The target is a DUF1653 domain-containing protein from Candidatus Mycosynbacter amalyticus: MKQTGEPPKLPTGPYRHYKGGMYTVTELACHSETLEWLVVYVSYKRKARGLPSVWVRPYEMFVETIEIDGMRQPRFAKINLENN

The starting binder is a nanobody (VHH): DVQLVESGGGLVNPGGSLRLSCAASGRTSSVGPMGWFRQAPGKEREFVVAITRGGNTLDAVSLEGRFTISRDNAKNTVYLQINSLRPEDTAVYYCASVPRYSFKPIDGEGGYAYWGQGTLVTVSS

Computed backbone of the complex, before any changes:
Amino acid sequence: MKQTGEPPKLPTGPYRHYKGGMYTVTELACHSETLEWLVVYVSYKRKARGLPSVWVRPYEMFVETIEIDGMRQPRFAKINLENN
Amino acid sequence: DVQLVESGGGLVNPGGSLRLSCAASGRTSSVGPMGWFRQAPGKEREFVVAITRGGNTLDAVSLEGRFTISRDNAKNTVYLQINSLRPEDTAVYYCASVPRYSFKPIDGEGGYAYWGQGTLVTVSS
């Protein structure tokens, strides 16, 4: 029997990847074979080019903090259009 | 690089309960789902229950919900609560783990890269 909890909390909407790319998180999905949570997100750049633009990535990988030149920053940072 | 150590096995009366533990050490950041398998004398090793890092679980339907897994990621430890024990639950119980991000099904042995040495549970008849 599969028992899944609520999806991890992750606000939908626009995010910026640490390398500058723009994405929209649309939902979280549970992988039916592994029961791992995946973030479903859309690449602005690929969508604008008419390419397949929907990606998935493990939730923990999406939300992780990375270190570049001694600076800790999120791999993807939520963009708040109204500054909250 | 990853070591798994089970504990908590022993002799119990029918109808009793037992709690097994499995502590992971070493390169624990690479540990994904963790699970329990068991092997009764003369039988093939079989899947019991598994849990993801996020707390989602899968248990074997034949065990009628008597086996509950939980996980403490801070301690790199999973627990197996076995209730309403029966003589047919007598087996060596193995803890195992799936490498993180390997995308292997969690109910089959083939996805599990790290295995403990097992702990014996004996249910008296």
């Amino acid at each position: 029997m599969k028992q899944t909890g609520e999806p991890p909390k992750l606000p939908t909407g626009p995010y910026r990847h640490y390398k500058g790319g723009m994405y929209t998180v649309t939902e979280l999905a549970c992988h039916s074979e592994t029961l791992e949570w995946l973030v479903v997100y859309v690449s602005y750049k690929r969508k604008a080019r008419g390419l397949p633009s929907v990606w998935v990535r493990p939730y923990e990988m999406f939300v992780e903090t990375i270190e570049i030149d001694g600076m800790r920053q999120p791999r993807f940072a939520k963009i708040n259009l109204e500054n909250n | 690089d990853v070591q798994l150590v089970e504990s908590g096995g022993g002799l119990v009366n029918p109808g009793g309960s037992l709690r097994l533990s499995c502590a992971a050490s070493g390169r624990t950041s690479s540990v994904g789902p963790m699970g329990w398998f068991r092997q009764a004398p003369g039988k093939e090793r079989e899947f019991v229950v598994a849990i993801t890092r996020g707390g989602n679980t899968l248990d074997a339907v034949s065990l009628e919900g008597r086996f509950t897994i939980s996980r403490d990621n801070a301690k790199n430890t999973v627990y197996l609560q076995i209730n309403s024990l029966r003589p047919e639950d007598t087996a060596v119980y193995y803890c195992a783990s799936v490498p993180r991000y390997s995308f292997k099904p969690i109910d089959g042995e083939g996805g599990y890269a790290y295995w403990g040495q097992g702990t014996l549970v004996t249910v008296s008849s």

Residues are numbered sequentially along each chain, without an antibody scheme. The binder's CDR2 runs beside the target's N-terminus and reaches its Leu35, Glu36 and Glu60. CDR3 covers target His31, Glu33 to Leu35, and a patch formed by Pro58, Glu60 and Met61. All structures and outcomes here are computed, and none has been confirmed by experiment.

## Round 1: position 56

Mutating the binder's asparagine 56 to histidine is predicted to diminish binding. Asn56 rests against target Thr4 and Leu35 and hydrogen-bonds to the backbone of Gly5 and Leu35. The variant cannot be placed reliably, so a poor fit of the larger ring is only an inference.

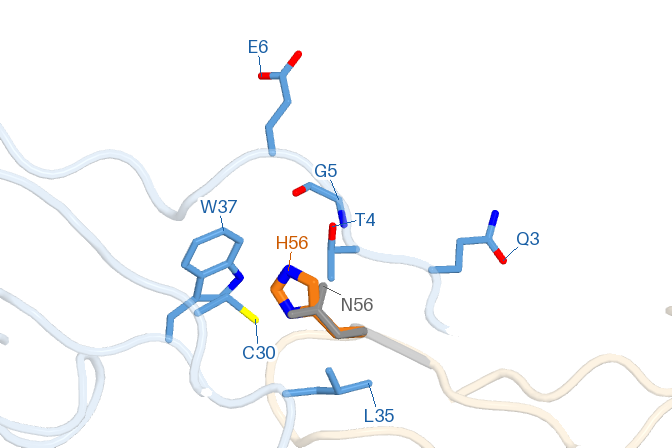
Asparagine 56 (gray) to histidine (orange), overlaid on the earlier pose, with target residues including Thr4, Gly5 and Leu35 in blue. Dashes in these pictures mark polar contacts in a single prediction; some don't hold up in repeat predictions, and the text doesn't count them.

## Round 2: positions 100 and 101

With arginine 100 changed to proline and tyrosine 101 to aspartate, the design ranks worse. The original pair supplies a salt bridge to target Glu60 and packing against Pro58 and Met61. The new pair seems ill suited to either role, but its pose is uncertain and neither mutation can be blamed alone.

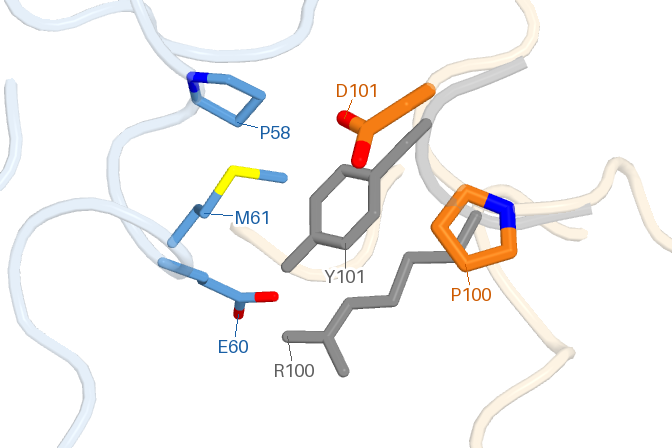
Arginine 100 to proline and tyrosine 101 to aspartate, overlaid on the earlier pose near target Pro58, Glu60 and Met61.

## Round 3: positions 103 and 106

Changing phenylalanine 103 to proline and isoleucine 106 to phenylalanine is expected to give a weaker binder. Phe103 lies against target His31, while Ile106 covers target Thr34 and Leu35 and shares a backbone hydrogen bond with Glu33. No dependable pose shows what replaces these contacts, and the starting design stays.

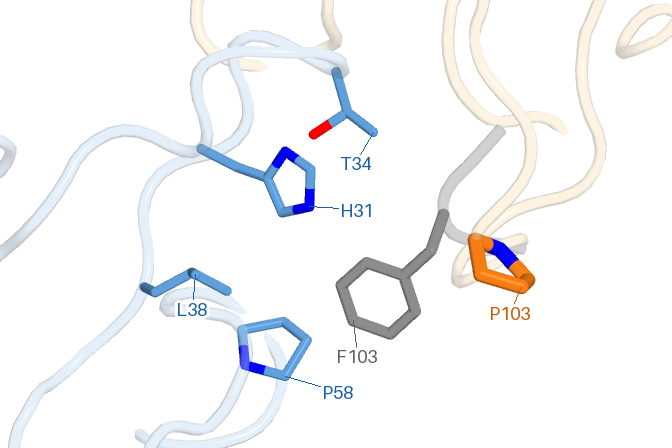
Phenylalanine 103 to proline, overlaid on the earlier pose near target His31, Thr34, Leu38 and Pro58.

## Round 4: position 58

Leucine 58 to asparagine is predicted to boost binding. Leucine only leans on target Met1 and Lys2, whereas asparagine keeps the Lys2 contact and hydrogen-bonds to the Met1 backbone. A polar amide probably suits this exposed strand, and the variant becomes the best design so far.

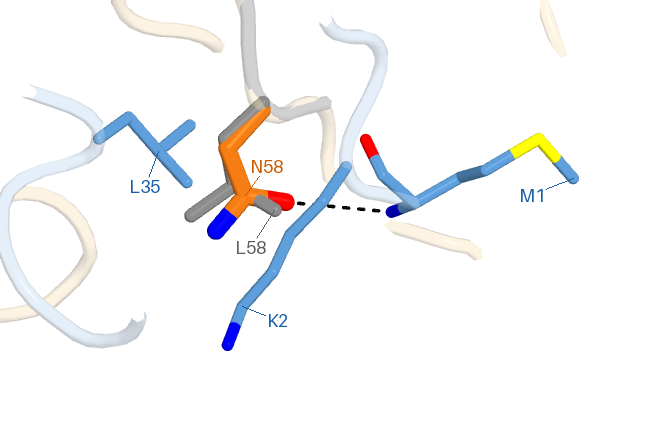
Leucine 58 to asparagine, with target Met1, Lys2 and Leu35.

## Round 5: position 33

In CDR1, proline 33 to threonine ranks better and is carried forward. Proline grazes target Glu36, and threonine grazes both Thr34 and Glu36. Such faint contacts do not explain the gain.

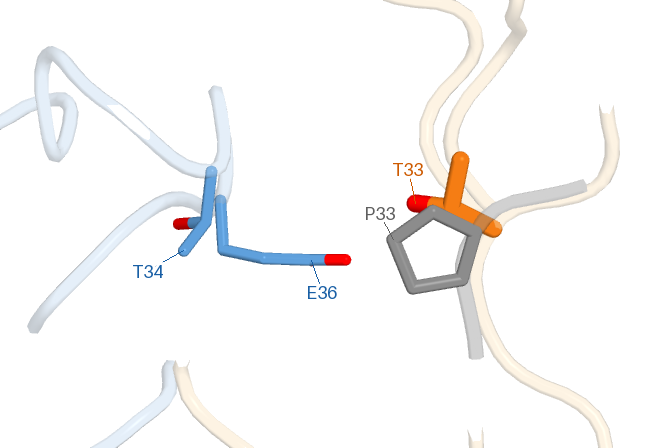
Proline 33 to threonine, with target Thr34 and Glu36.

## Round 6: positions 54 and 105

The variant combining glycine 54 to phenylalanine with proline 105 to arginine is expected to be a stronger binder. Where glycine has no stable contact, the ring nestles against target Pro8, Trp37, Tyr59 and Glu60, plausibly burying nonpolar surface. Arg105 touches target Glu33 more lightly than proline does, and binder Asp107 no longer holds its like charge close to that glutamate. Either mutation could account for the gain, and both are kept.

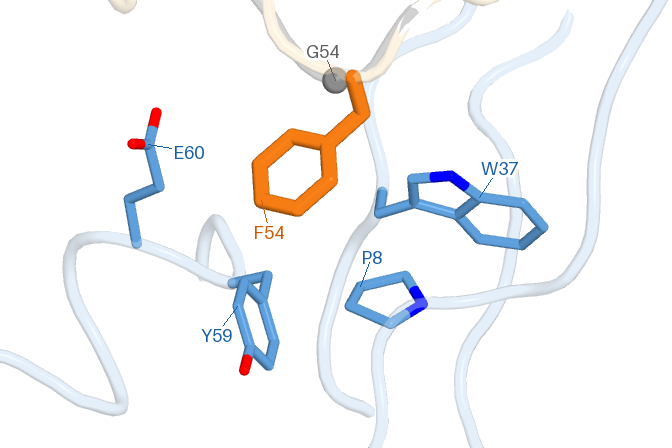
Glycine 54 to phenylalanine, with target Pro8, Trp37, Tyr59 and Glu60.

## Round 7: position 52

Threonine 52 to tyrosine ranks far worse than the best design so far. Threonine sits against target Leu35 and Glu36, and the variant finds no convincing pose. There may be too little room for the ring.

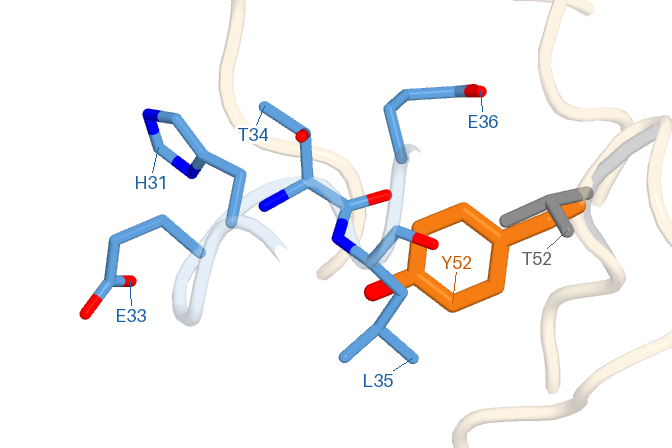
Threonine 52 to tyrosine, overlaid on the earlier pose near target Thr34, Leu35 and Glu36.

## Round 8: positions 58 and 100

Returning asparagine 58 to leucine while changing arginine 100 to lysine is predicted to diminish binding. Lysine preserves the salt bridge to target Glu60, but leucine gives up the hydrogen bond to target Met1. Round 4 suggests that the reversion contributes, while lysine's own effect remains unknown.

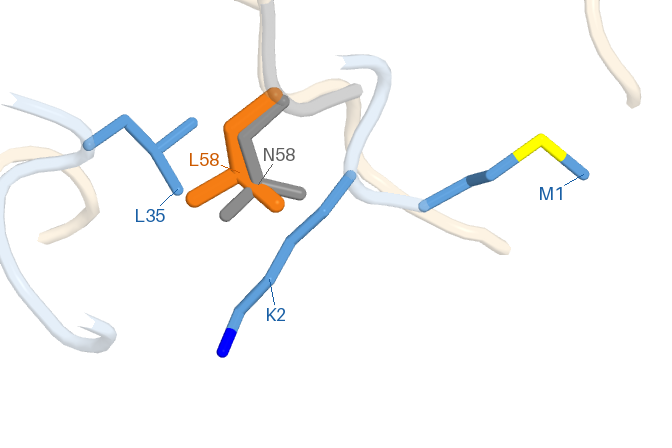
Asparagine 58 to leucine, with target Met1, Lys2 and Leu35.

## Round 9: position 106

Isoleucine 106 to phenylalanine, now made alone, ranks worse. Both side chains lie on target Thr34 and Leu35, so the contacts leave the loss unexplained, although isoleucine's branched shape may fit more closely.

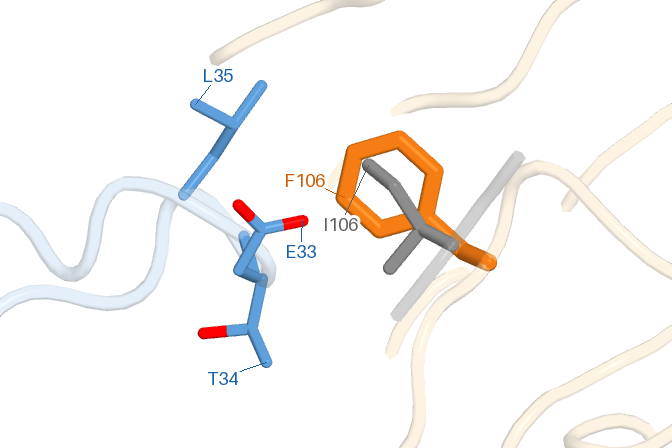
Isoleucine 106 to phenylalanine, with target Glu33, Thr34 and Leu35.

## Round 10: position 52

After mutation of threonine 52 to asparagine, the design is expected to be a far weaker binder. As with tyrosine, no trustworthy pose emerges. Asparagine is only modestly larger than threonine, so the fit against target Leu35 and Glu36 probably depends on shape as well as size.

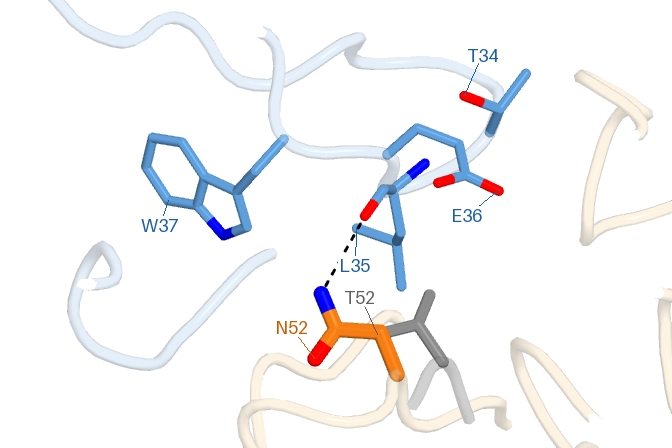
Threonine 52 to asparagine, with target Thr34 through Trp37.

## Round 11: position 101

Tyrosine 101 to phenylalanine ranks about the same. The ring still meets target Pro58 and Met61 and now also touches Glu60, suggesting that the hydroxyl adds little. The best design so far keeps its tyrosine.

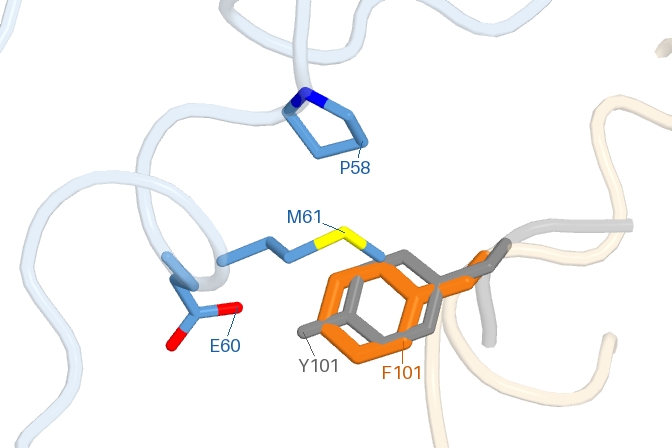
Tyrosine 101 to phenylalanine, with target Pro58, Glu60 and Met61.

## Round 12: position 98

Changing valine 98 to lysine is predicted to boost binding, and the mutation is retained. Valine makes no lasting contact and lysine only brushes target Thr34, but binder Arg105 now settles against target Glu33. The benefit may be indirect, or may reflect added positive charge near an acidic surface.

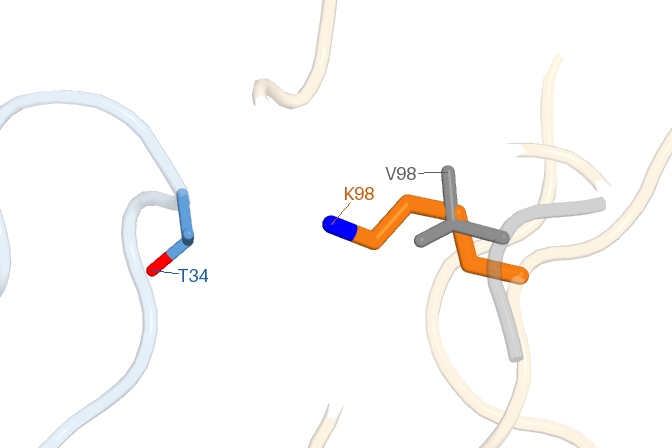
Valine 98 to lysine, with target Thr34.

## Round 13: position 33

Threonine 33 to histidine ranks far worse. In the best design so far, Thr33 hydrogen-bonds to target Glu36. Histidine keeps that bond, presses against Glu36 and bonds to the target's Thr34 backbone, yet binder Thr52 loses its packing with Glu36. The ring may gain its contacts by displacing a more valuable neighbour.

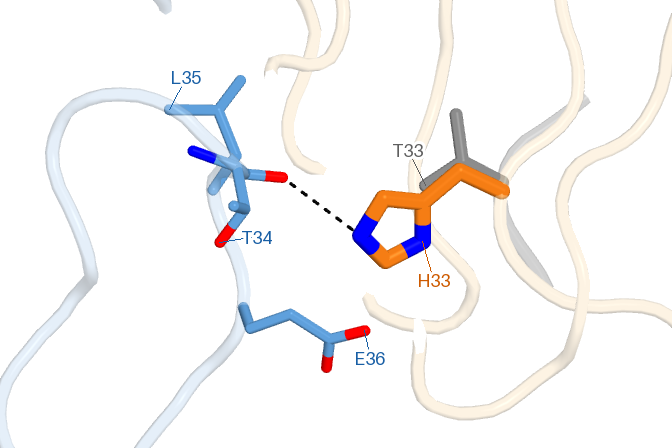
Threonine 33 to histidine, with target Thr34, Leu35 and Glu36.

## Round 14: position 101

Mutating tyrosine 101 to arginine is expected to yield a weaker binder. Arginine stays on target Met61 and forms a salt bridge with Glu64, but leaves Pro58. The new charge pair apparently cannot replace an aromatic ring lying against proline.

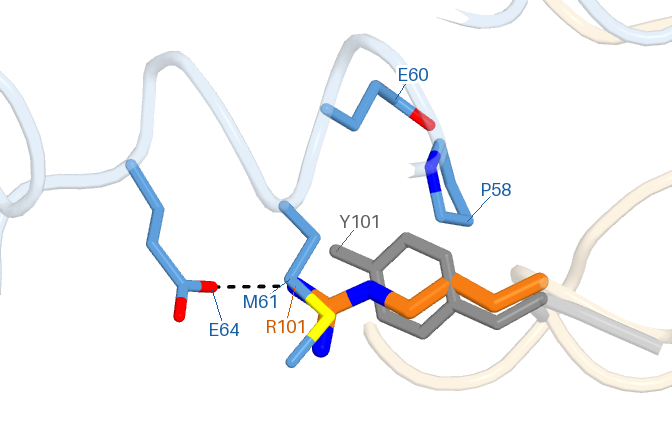
Tyrosine 101 to arginine, with target Pro58, Glu60, Met61 and Glu64.

## Round 15: position 106

Isoleucine 106 to histidine is predicted to diminish binding sharply. Histidine adds a hydrogen bond to the backbone of target Glu33, and binder Asn58 adds one to that of target Lys2. However, residue 106 loses its packing with target Thr34, as does binder Asn56 with target Leu35. Close nonpolar contact seems to matter more here than extra hydrogen bonds.

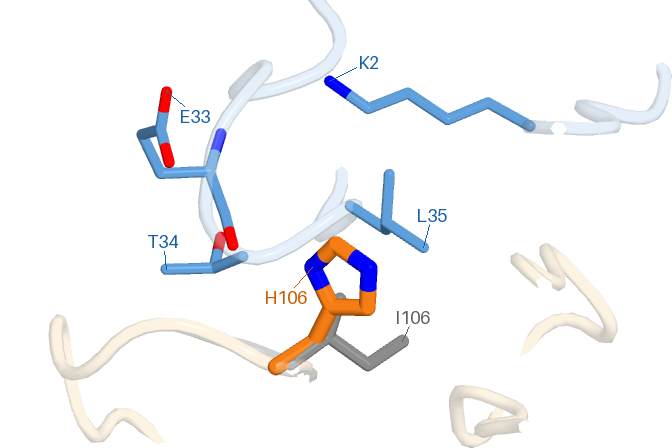
Isoleucine 106 to histidine, with target Lys2, Glu33, Thr34 and Leu35.

## Round 16: positions 56 and 105

Together, asparagine 56 to isoleucine and arginine 105 to lysine rank far worse. Lysine maintains the contact with target Glu33. Isoleucine touches target Leu35 and Trp37, but loses Thr4 and the hydrogen bonds to the Gly5 and Leu35 backbone. That loss is the likelier cause, though the mutations are not tested separately.

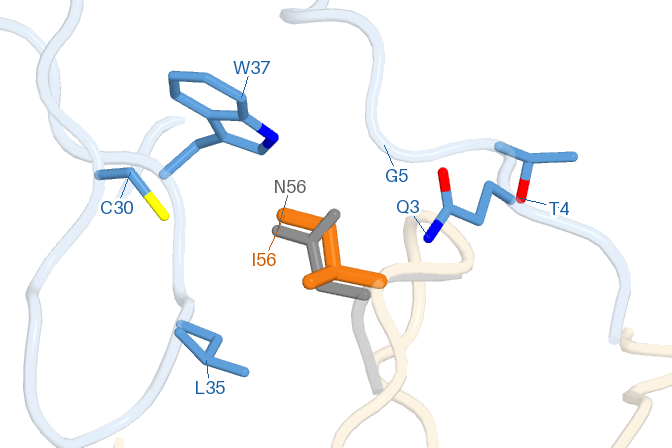
Asparagine 56 to isoleucine, with target Thr4, Gly5, Leu35 and Trp37.

## The final design and the target's preferences

The best design overall comes from round 12 and ranks far better than the start. It carries proline 33 to threonine, glycine 54 to phenylalanine, leucine 58 to asparagine, valine 98 to lysine and proline 105 to arginine.

Its sequence is: DVQLVESGGGLVNPGGSLRLSCAASGRTSSVGTMGWFRQAPGKEREFVVAITRFGNTNDAVSLEGRFTISRDNAKNTVYLQINSLRPEDTAVYYCASKPRYSFKRIDGEGGYAYWGQGTLVTVSS

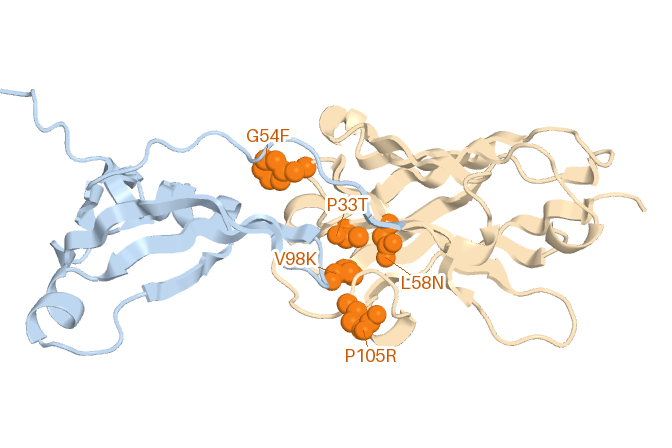
The final complex, with the target in pale blue, the binder in pale orange and the side chains that differ from the start as orange spheres.

In CDR2, the predictions favor a compact threonine at 52 against target Leu35 and Glu36, and asparagines at 56 and 58 that bond to the target's backbone. Binder Thr57 and Asp59 pair with the target's N-terminal strand. Phe54 covers the patch around target Trp37 and Tyr59, although its benefit is seen only together with binder Arg105.

Elsewhere, they favor a small polar residue at 33, an aromatic ring at 101 over target Pro58 and Met61, isoleucine at 106 on target Thr34 and Leu35, and lysine at 98. Binder Phe103 rests on target His31, and arginines meet the target's acids, with 53 and 100 at Glu60 and 105 at Glu33.

The predictions argue against larger residues at 52, histidine at 33, loss of the amide at 56, arginine at 101 and rings at 106. On this surface, added hydrogen bonds or salt bridges are not expected to help when they cost existing packing.